Researcher: The target is a Nocardioides sigma-70 family RNA polymerase sigma factor, possibly just one domain of it. The site spans several helices and neighbouring loops, and the binder is a 64-residue minibinder.

Target: MARASAVDRVQEVYATSYRRLVGQLTGVTGDPVEAEDAVMEAFARAVNSSRSFLAADNPEAWLRTVAVNVTRTRWRRSRFFRDVSHRLVAQQSYADLPDDRIALLAALRQLPAAQREAIALHHLADLSVHEVADAVGAPVGTVKARLARGRTALAALLAEPDTATPTERSPR

Starting binder: PPNFESEDDPTPEARRQRRIAFSQFLIDAYEEALERNPDLPPEQRAKYERAIRNYEADIRRYRA

Predicted structure:
Amino acid sequence: MARASAVDRVQEVYATSYRRLVGQLTGVTGDPVEAEDAVMEAFARAVNSSRSFLAADNPEAWLRTVAVNVTRTRWRRSRFFRDVSHRLVAQQSYADLPDDRIALLAALRQLPAAQREAIALHHLADLSVHEVADAVGAPVGTVKARLARGRTALAALLAEPDTATPTERSPR
Amino acid sequence: PPNFESEDDPTPEARRQRRIAFSQFLIDAYEEALERNPDLPPEQRAKYERAIRNYEADIRRYRA
């Protein structure tokens, strides 16, 4: 009974929130394939942890917190298989991005993970500082410090003339 | 920084102003790079100038 109710609720939230969540998490991961995987895992956990999900005041925020946590604990051992099977979907997503957005995402990937998370959620995904704090599990003051340091580091990375965001020479 | 502190304001206007401020911040970074590096290779200079134009177009869109 509770699982069936959770499935119905998950389907409703999926229809309204899935694309937005993937877009938000793409800034966090720097990779839309990883973002989609994290968001799909969060939805799977909503079905399996249905009491917690159904009790959430904001199910989209609940899913976002879970998805961010997935991106932190995800191990890259199986990335090759995911890259192969998800590459067709990810290619379609990247084909629509302007060059300046690609450069921004590449620079974000060079930031420490906490700073990248804060910048992506706040500046790209329009979350308030409090919403970012909830999603990443940190105090508001810590998020503000990460944003300040992240913006400074991001500006420096974009401004580097000799090593500014290499396009294809970096190892994978 | 005043614009970055107002993001607890959930209004569409506040969100739009934060996007404008962030786009301008990125423009400033590229402009500083152009000033500090007058000998940039032509391809890299063109990339920076295109990014500036794109973010300026974004700002115009946000203000419309």

Modeller: All structures and binding outcomes here come from computation, not measurement. Residues numbered up to 64 below are the binder's; higher numbers are the target's.

Researcher: In the binder's opening loop, F4 touches H123 and R151, E7 touches H122 and V129, and E5 has no lasting contact. Is the F4H, E5K, E7Q mutant a poorer binder?

Modeller: Yes, it is predicted to be much poorer. None of the new residues holds the target, the binder moves, and F22 leaves L154. Losing a hydrophobic ring and negative charge near R151 may hurt, but no single substitution can be blamed.

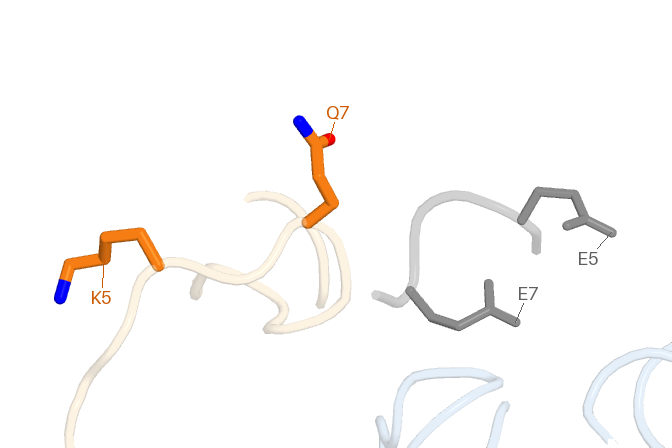
E7Q and E5K with the old binder overlaid on the new pose; close-ups show old side chains gray, new ones orange and any target residues blue. The close-ups each come from a single predicted structure, whose polar contacts are dashed; the discussion ignores those that don't recur across predictions.

Researcher: A14, in helix 1, makes no regular target contact. After A14G, is binding more or less avid?

Modeller: Apparently neither; predicted binding is about unchanged. Glycine also stays clear of the target, and new polar contacts from E7 and R18 bring no evident benefit. The starting design remains the running best.

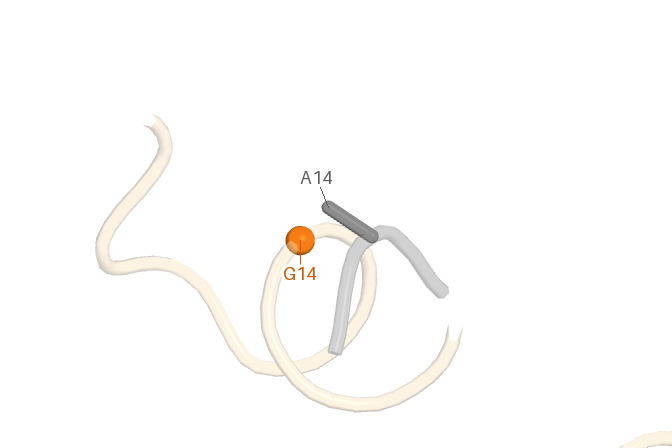
A14G, with no target residue near enough to draw.

Researcher: E5 is likewise unengaged. Is the E5D mutant a better binder?

Modeller: No, they are predicted to be on par, so E5 stays. D5 touches L147 and forms a salt bridge with R151, but E7 leaves V129 and D8 loses its hydrogen bond to H130. The loop seems to trade contacts.

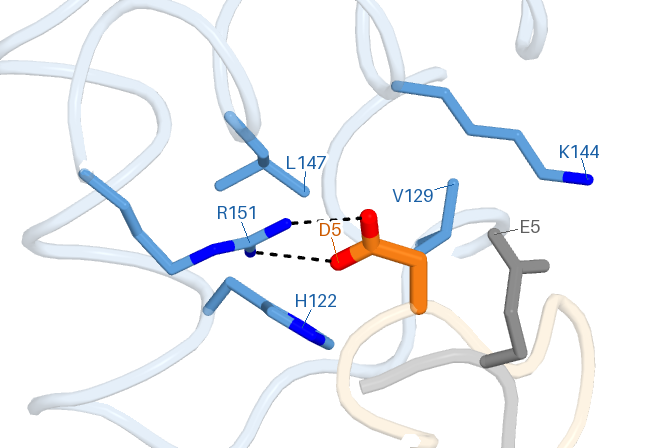
E5D with target H122, V129, K144, L147 and R151.

Researcher: F22, in helix 1, rests against H123 and L154. Would F22V hold the target more firmly?

Modeller: No, far less firmly in the prediction, which finds no reliable bound arrangement. Valine is probably too short to fill this largely hydrophobic patch, and its branching suits helices poorly.

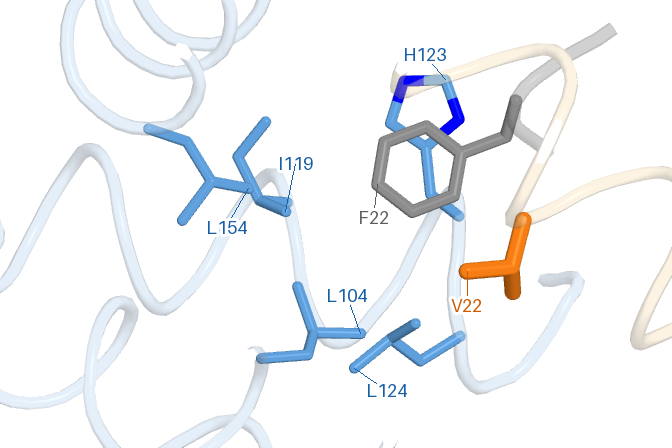
F22V with target L104, I119, H123, L124 and L154.

Researcher: Q44, in helix 2, touches P161. Can I order Q44K without losing binding?

Modeller: No, binding is expected to drop. K44 still touches P161 and hydrogen-bonds to its backbone, but the hydrogen bonds from Y48 to the E160 backbone and from N54 to D100 disappear. Those losses may outweigh the gains.

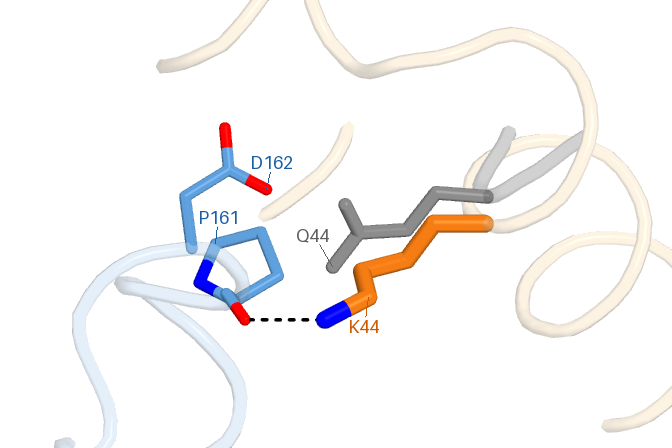
Q44K near target P161 and D162, with the old binder overlaid on the new pose.

Researcher: E7 meets H122 and V129, helix 1's L26 grazes L154 and L158, and Q44 meets P161. Is E7S, L26F, Q44K poorer than the running best?

Modeller: Yes, far poorer by prediction, with no dependable placement on the target. Q44K is unfavourable alone, but the shares of the other substitutions are unknown.

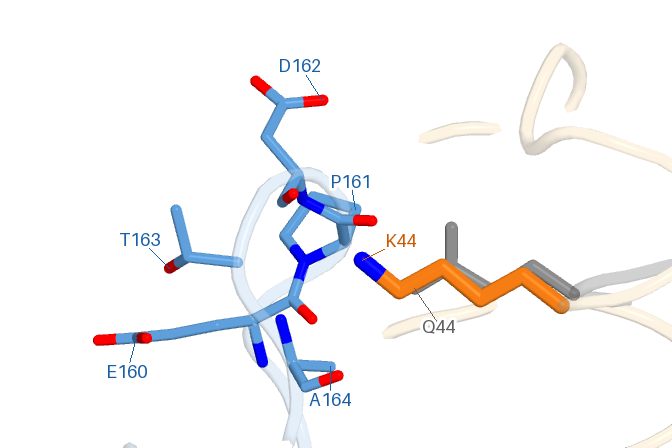
Q44K near target E160 to A164, with the mutant overlaid on the earlier pose.

Researcher: Y30, in helix 1, lies against L158. Does Y30R bind more or less avidly?

Modeller: More avidly, the prediction suggests, and it becomes the running best. R30 keeps the L158 contact and hydrogen-bonds to that residue's backbone. A long, positive side chain plausibly suits the acidic surroundings of D100 and D162.

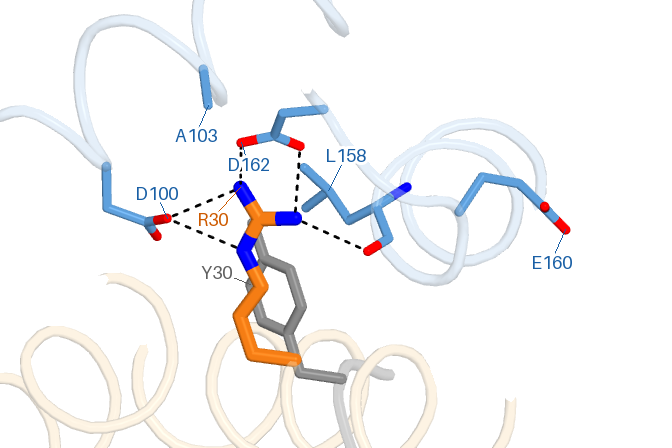
Y30R with target D100, A103, L158, E160 and D162.

Researcher: A33, further along helix 1, touches A159. Does A33F improve on the running best?

Modeller: No, it is a much poorer binder in the model. F33 reaches A159, E160 and P161, while N37 loses P161. The contacts hardly explain so large a drop; perhaps the rigid ring fits awkwardly.

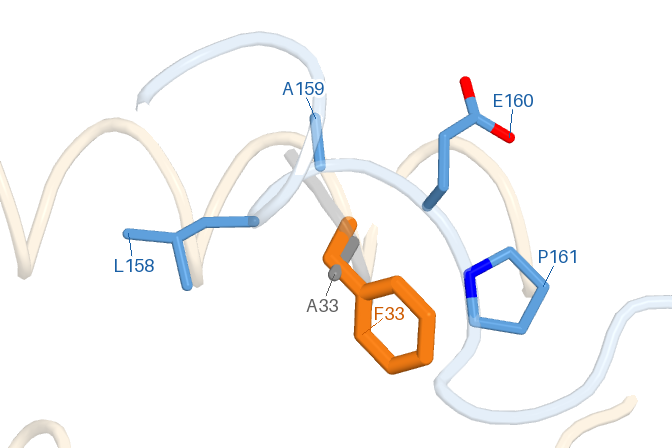
A33F with target L158, A159, E160 and P161.

Researcher: E7 now pairs with R151 besides meeting H122 and V129. R18 in helix 1 touches H122, and L40, between the helices, touches P161. Would E7S, R18K, L40Y grip more firmly?

Modeller: No, the predicted grip is far weaker, without a convincing bound structure. Serine cannot keep the R151 salt bridge, which may matter, although no mutant isolates it.

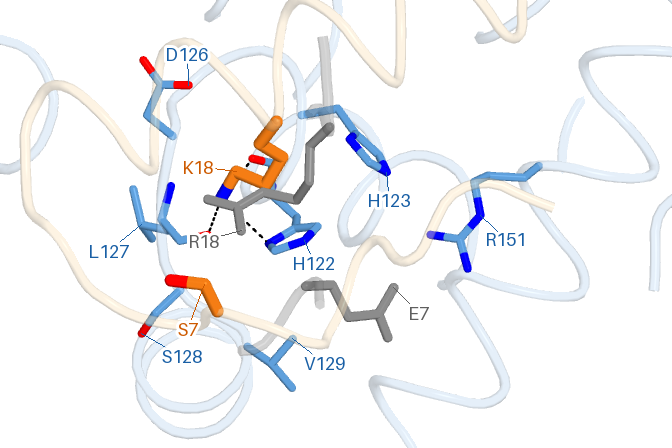
R18K and E7S with target H122, H123, D126 to V129, and R151.

Researcher: R19, in helix 1, forms a salt bridge with D126. Can I order R19I and keep binding?

Modeller: No, expect a steep fall; the model cannot place this mutant reliably. Isoleucine has no charge to offer D126, suggesting that the pairing is an anchor.

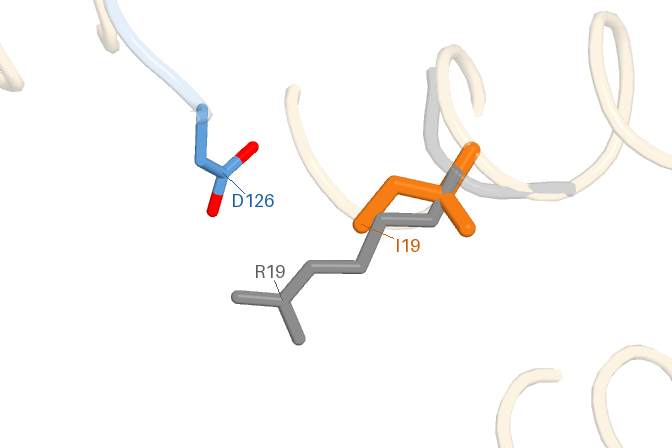
R19I near target D126, with the mutant overlaid on the earlier pose.

Researcher: E7 meets H122, V129 and R151, F22 meets H123 and L154, and helix 1's E32 touches A159. Is E7D, F22W, E32K a poorer binder?

Modeller: No, it is predicted to be better, and all three substitutions carry forward. D7 keeps the R151 salt bridge and adds a hydrogen bond to H122, W22 extends to L104, and K32 still touches A159. The larger ring may fill the patch better, but the credit cannot be divided.

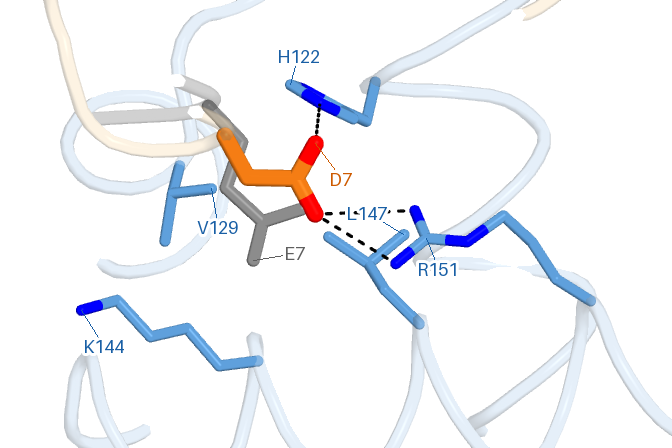
E7D with target H122, V129, K144, L147 and R151.

Researcher: F4 lies against H123 and R151. In helix 1, R15 pairs with D126 and E131, and R36 with E160. After F4L, R15Y, R36E, is binding more or less avid?

Modeller: Much less avid, as modelled. L4 retains only R151, Y15 hydrogen-bonds to D126 without a charge pair, and E36 disengages. W22 also leaves L154. The lost salt bridges and ring are all plausible causes.

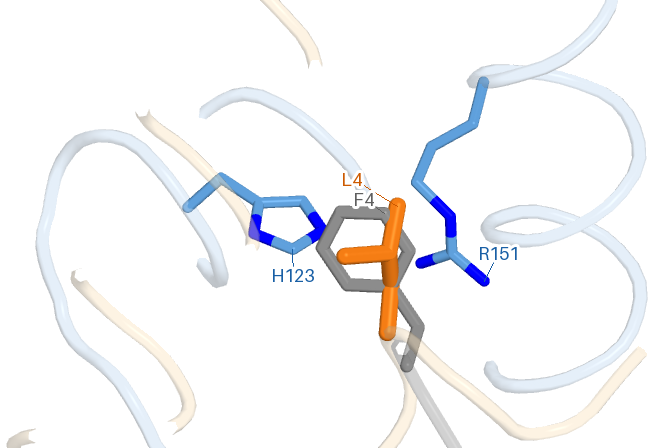
F4L with target H123 and R151.

Researcher: E5 still has no consistent partner. Is E5G better than the running best?

Modeller: No, they are computed to be about level, so E5 remains. G5 makes no lasting contact either, though K47 gains a salt bridge with D162. As with E5D, this position seems tolerant.

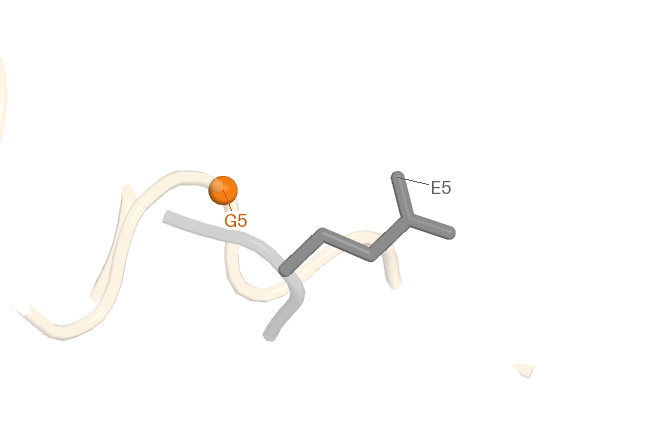
E5G with the old binder overlaid on the new pose and no target residue near enough to draw.

Researcher: A51, in helix 2, touches D100. Would A51F hold on more firmly?

Modeller: No, about as firmly by prediction, and A51 stays. F51 also reaches D99, and K47 pairs with D162, but R30 and R36 lose their salt bridges. The gains and losses may cancel.

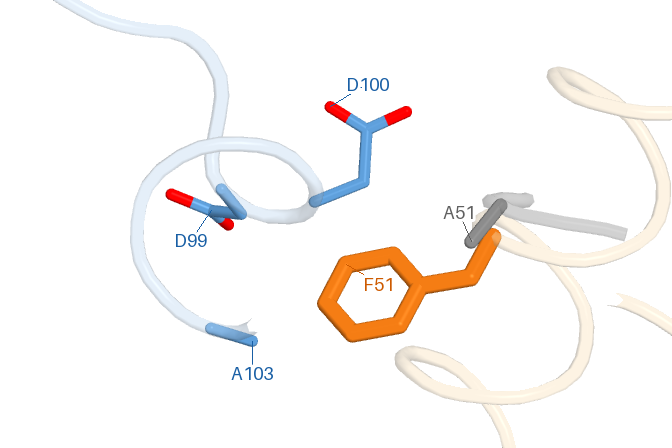
A51F with target D99, D100 and A103.

Researcher: A33 still touches A159. Can I order A33L without sacrificing binding?

Modeller: Yes, predicted binding improves, making this the running best. L33 covers A159, E160 and P161, and K47 pairs with D162, though Y48 loses a hydrogen bond there. Phenylalanine reaches the same residues, so leucine's smaller, more flexible shape may be the difference, although the rest of the binder differs too.

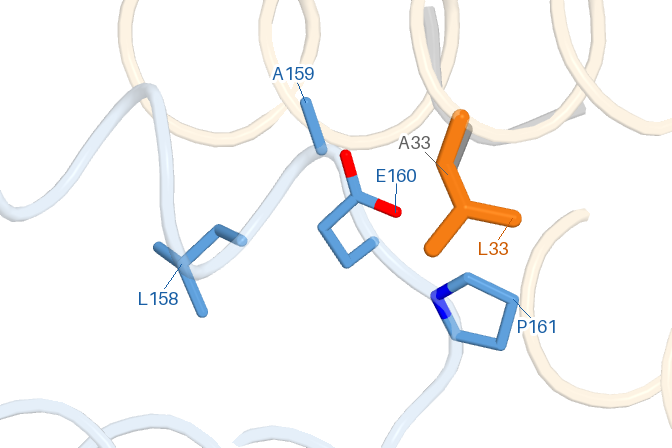
A33L with target L158, A159, E160 and P161.

Researcher: R30 forms salt bridges with D100 and D162 and hydrogen-bonds to the L158 backbone. Is R30H a poorer binder?

Modeller: Yes, far poorer in the prediction. H30 only brushes L158, and Y55 loses its hydrogen bond to D100. Histidine, shorter and mostly neutral, probably lacks arginine's reach and charge, as tyrosine lacks the charge.

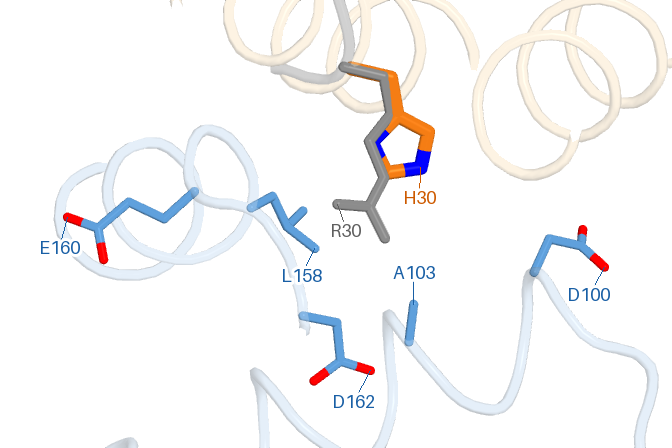
R30H with target D100, A103, L158, E160 and D162.

Researcher: Which design is best overall?

Modeller: The one carrying E7D, F22W, Y30R, E32K and A33L. It is predicted to bind far better than the start, with a confidently modelled interface.

Final binder: PPNFESDDDPTPEARRQRRIAWSQFLIDAREKLLERNPDLPPEQRAKYERAIRNYEADIRRYRA

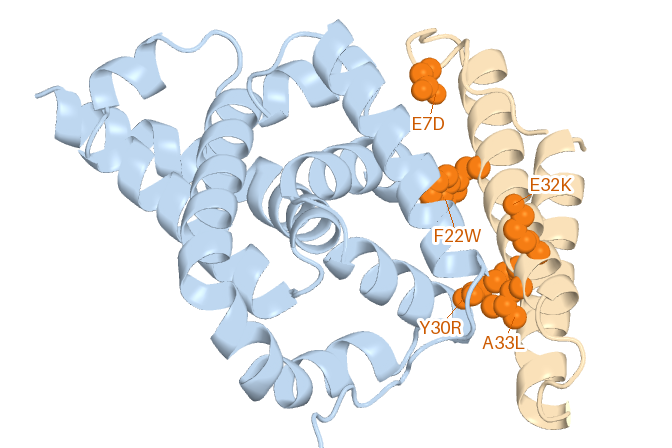
The whole final complex, with the target pale blue, the binder pale orange and changed side chains as orange spheres.

Researcher: What does this target want from a binder?

Modeller: The predictions favour a large aromatic at binder position 22 against L104, H123 and L154, with F25 alongside, and leucine at 33 against A159 to P161. They favour arginine at 19 for D126 and at 30 for D100 and D162. Less certainly, since they change only in combination, they favour F4 and an acid at 7 near R151, and R15 and R36 facing target acids.

Positions 5, 14 and 51 tolerate the substitutions tried. Avoid shrinking residue 22, removing the charge at 19 or 30, and placing phenylalanine at 33 or lysine at 44. Extra contacts alone do not ensure better predicted binding, especially when they displace existing ones.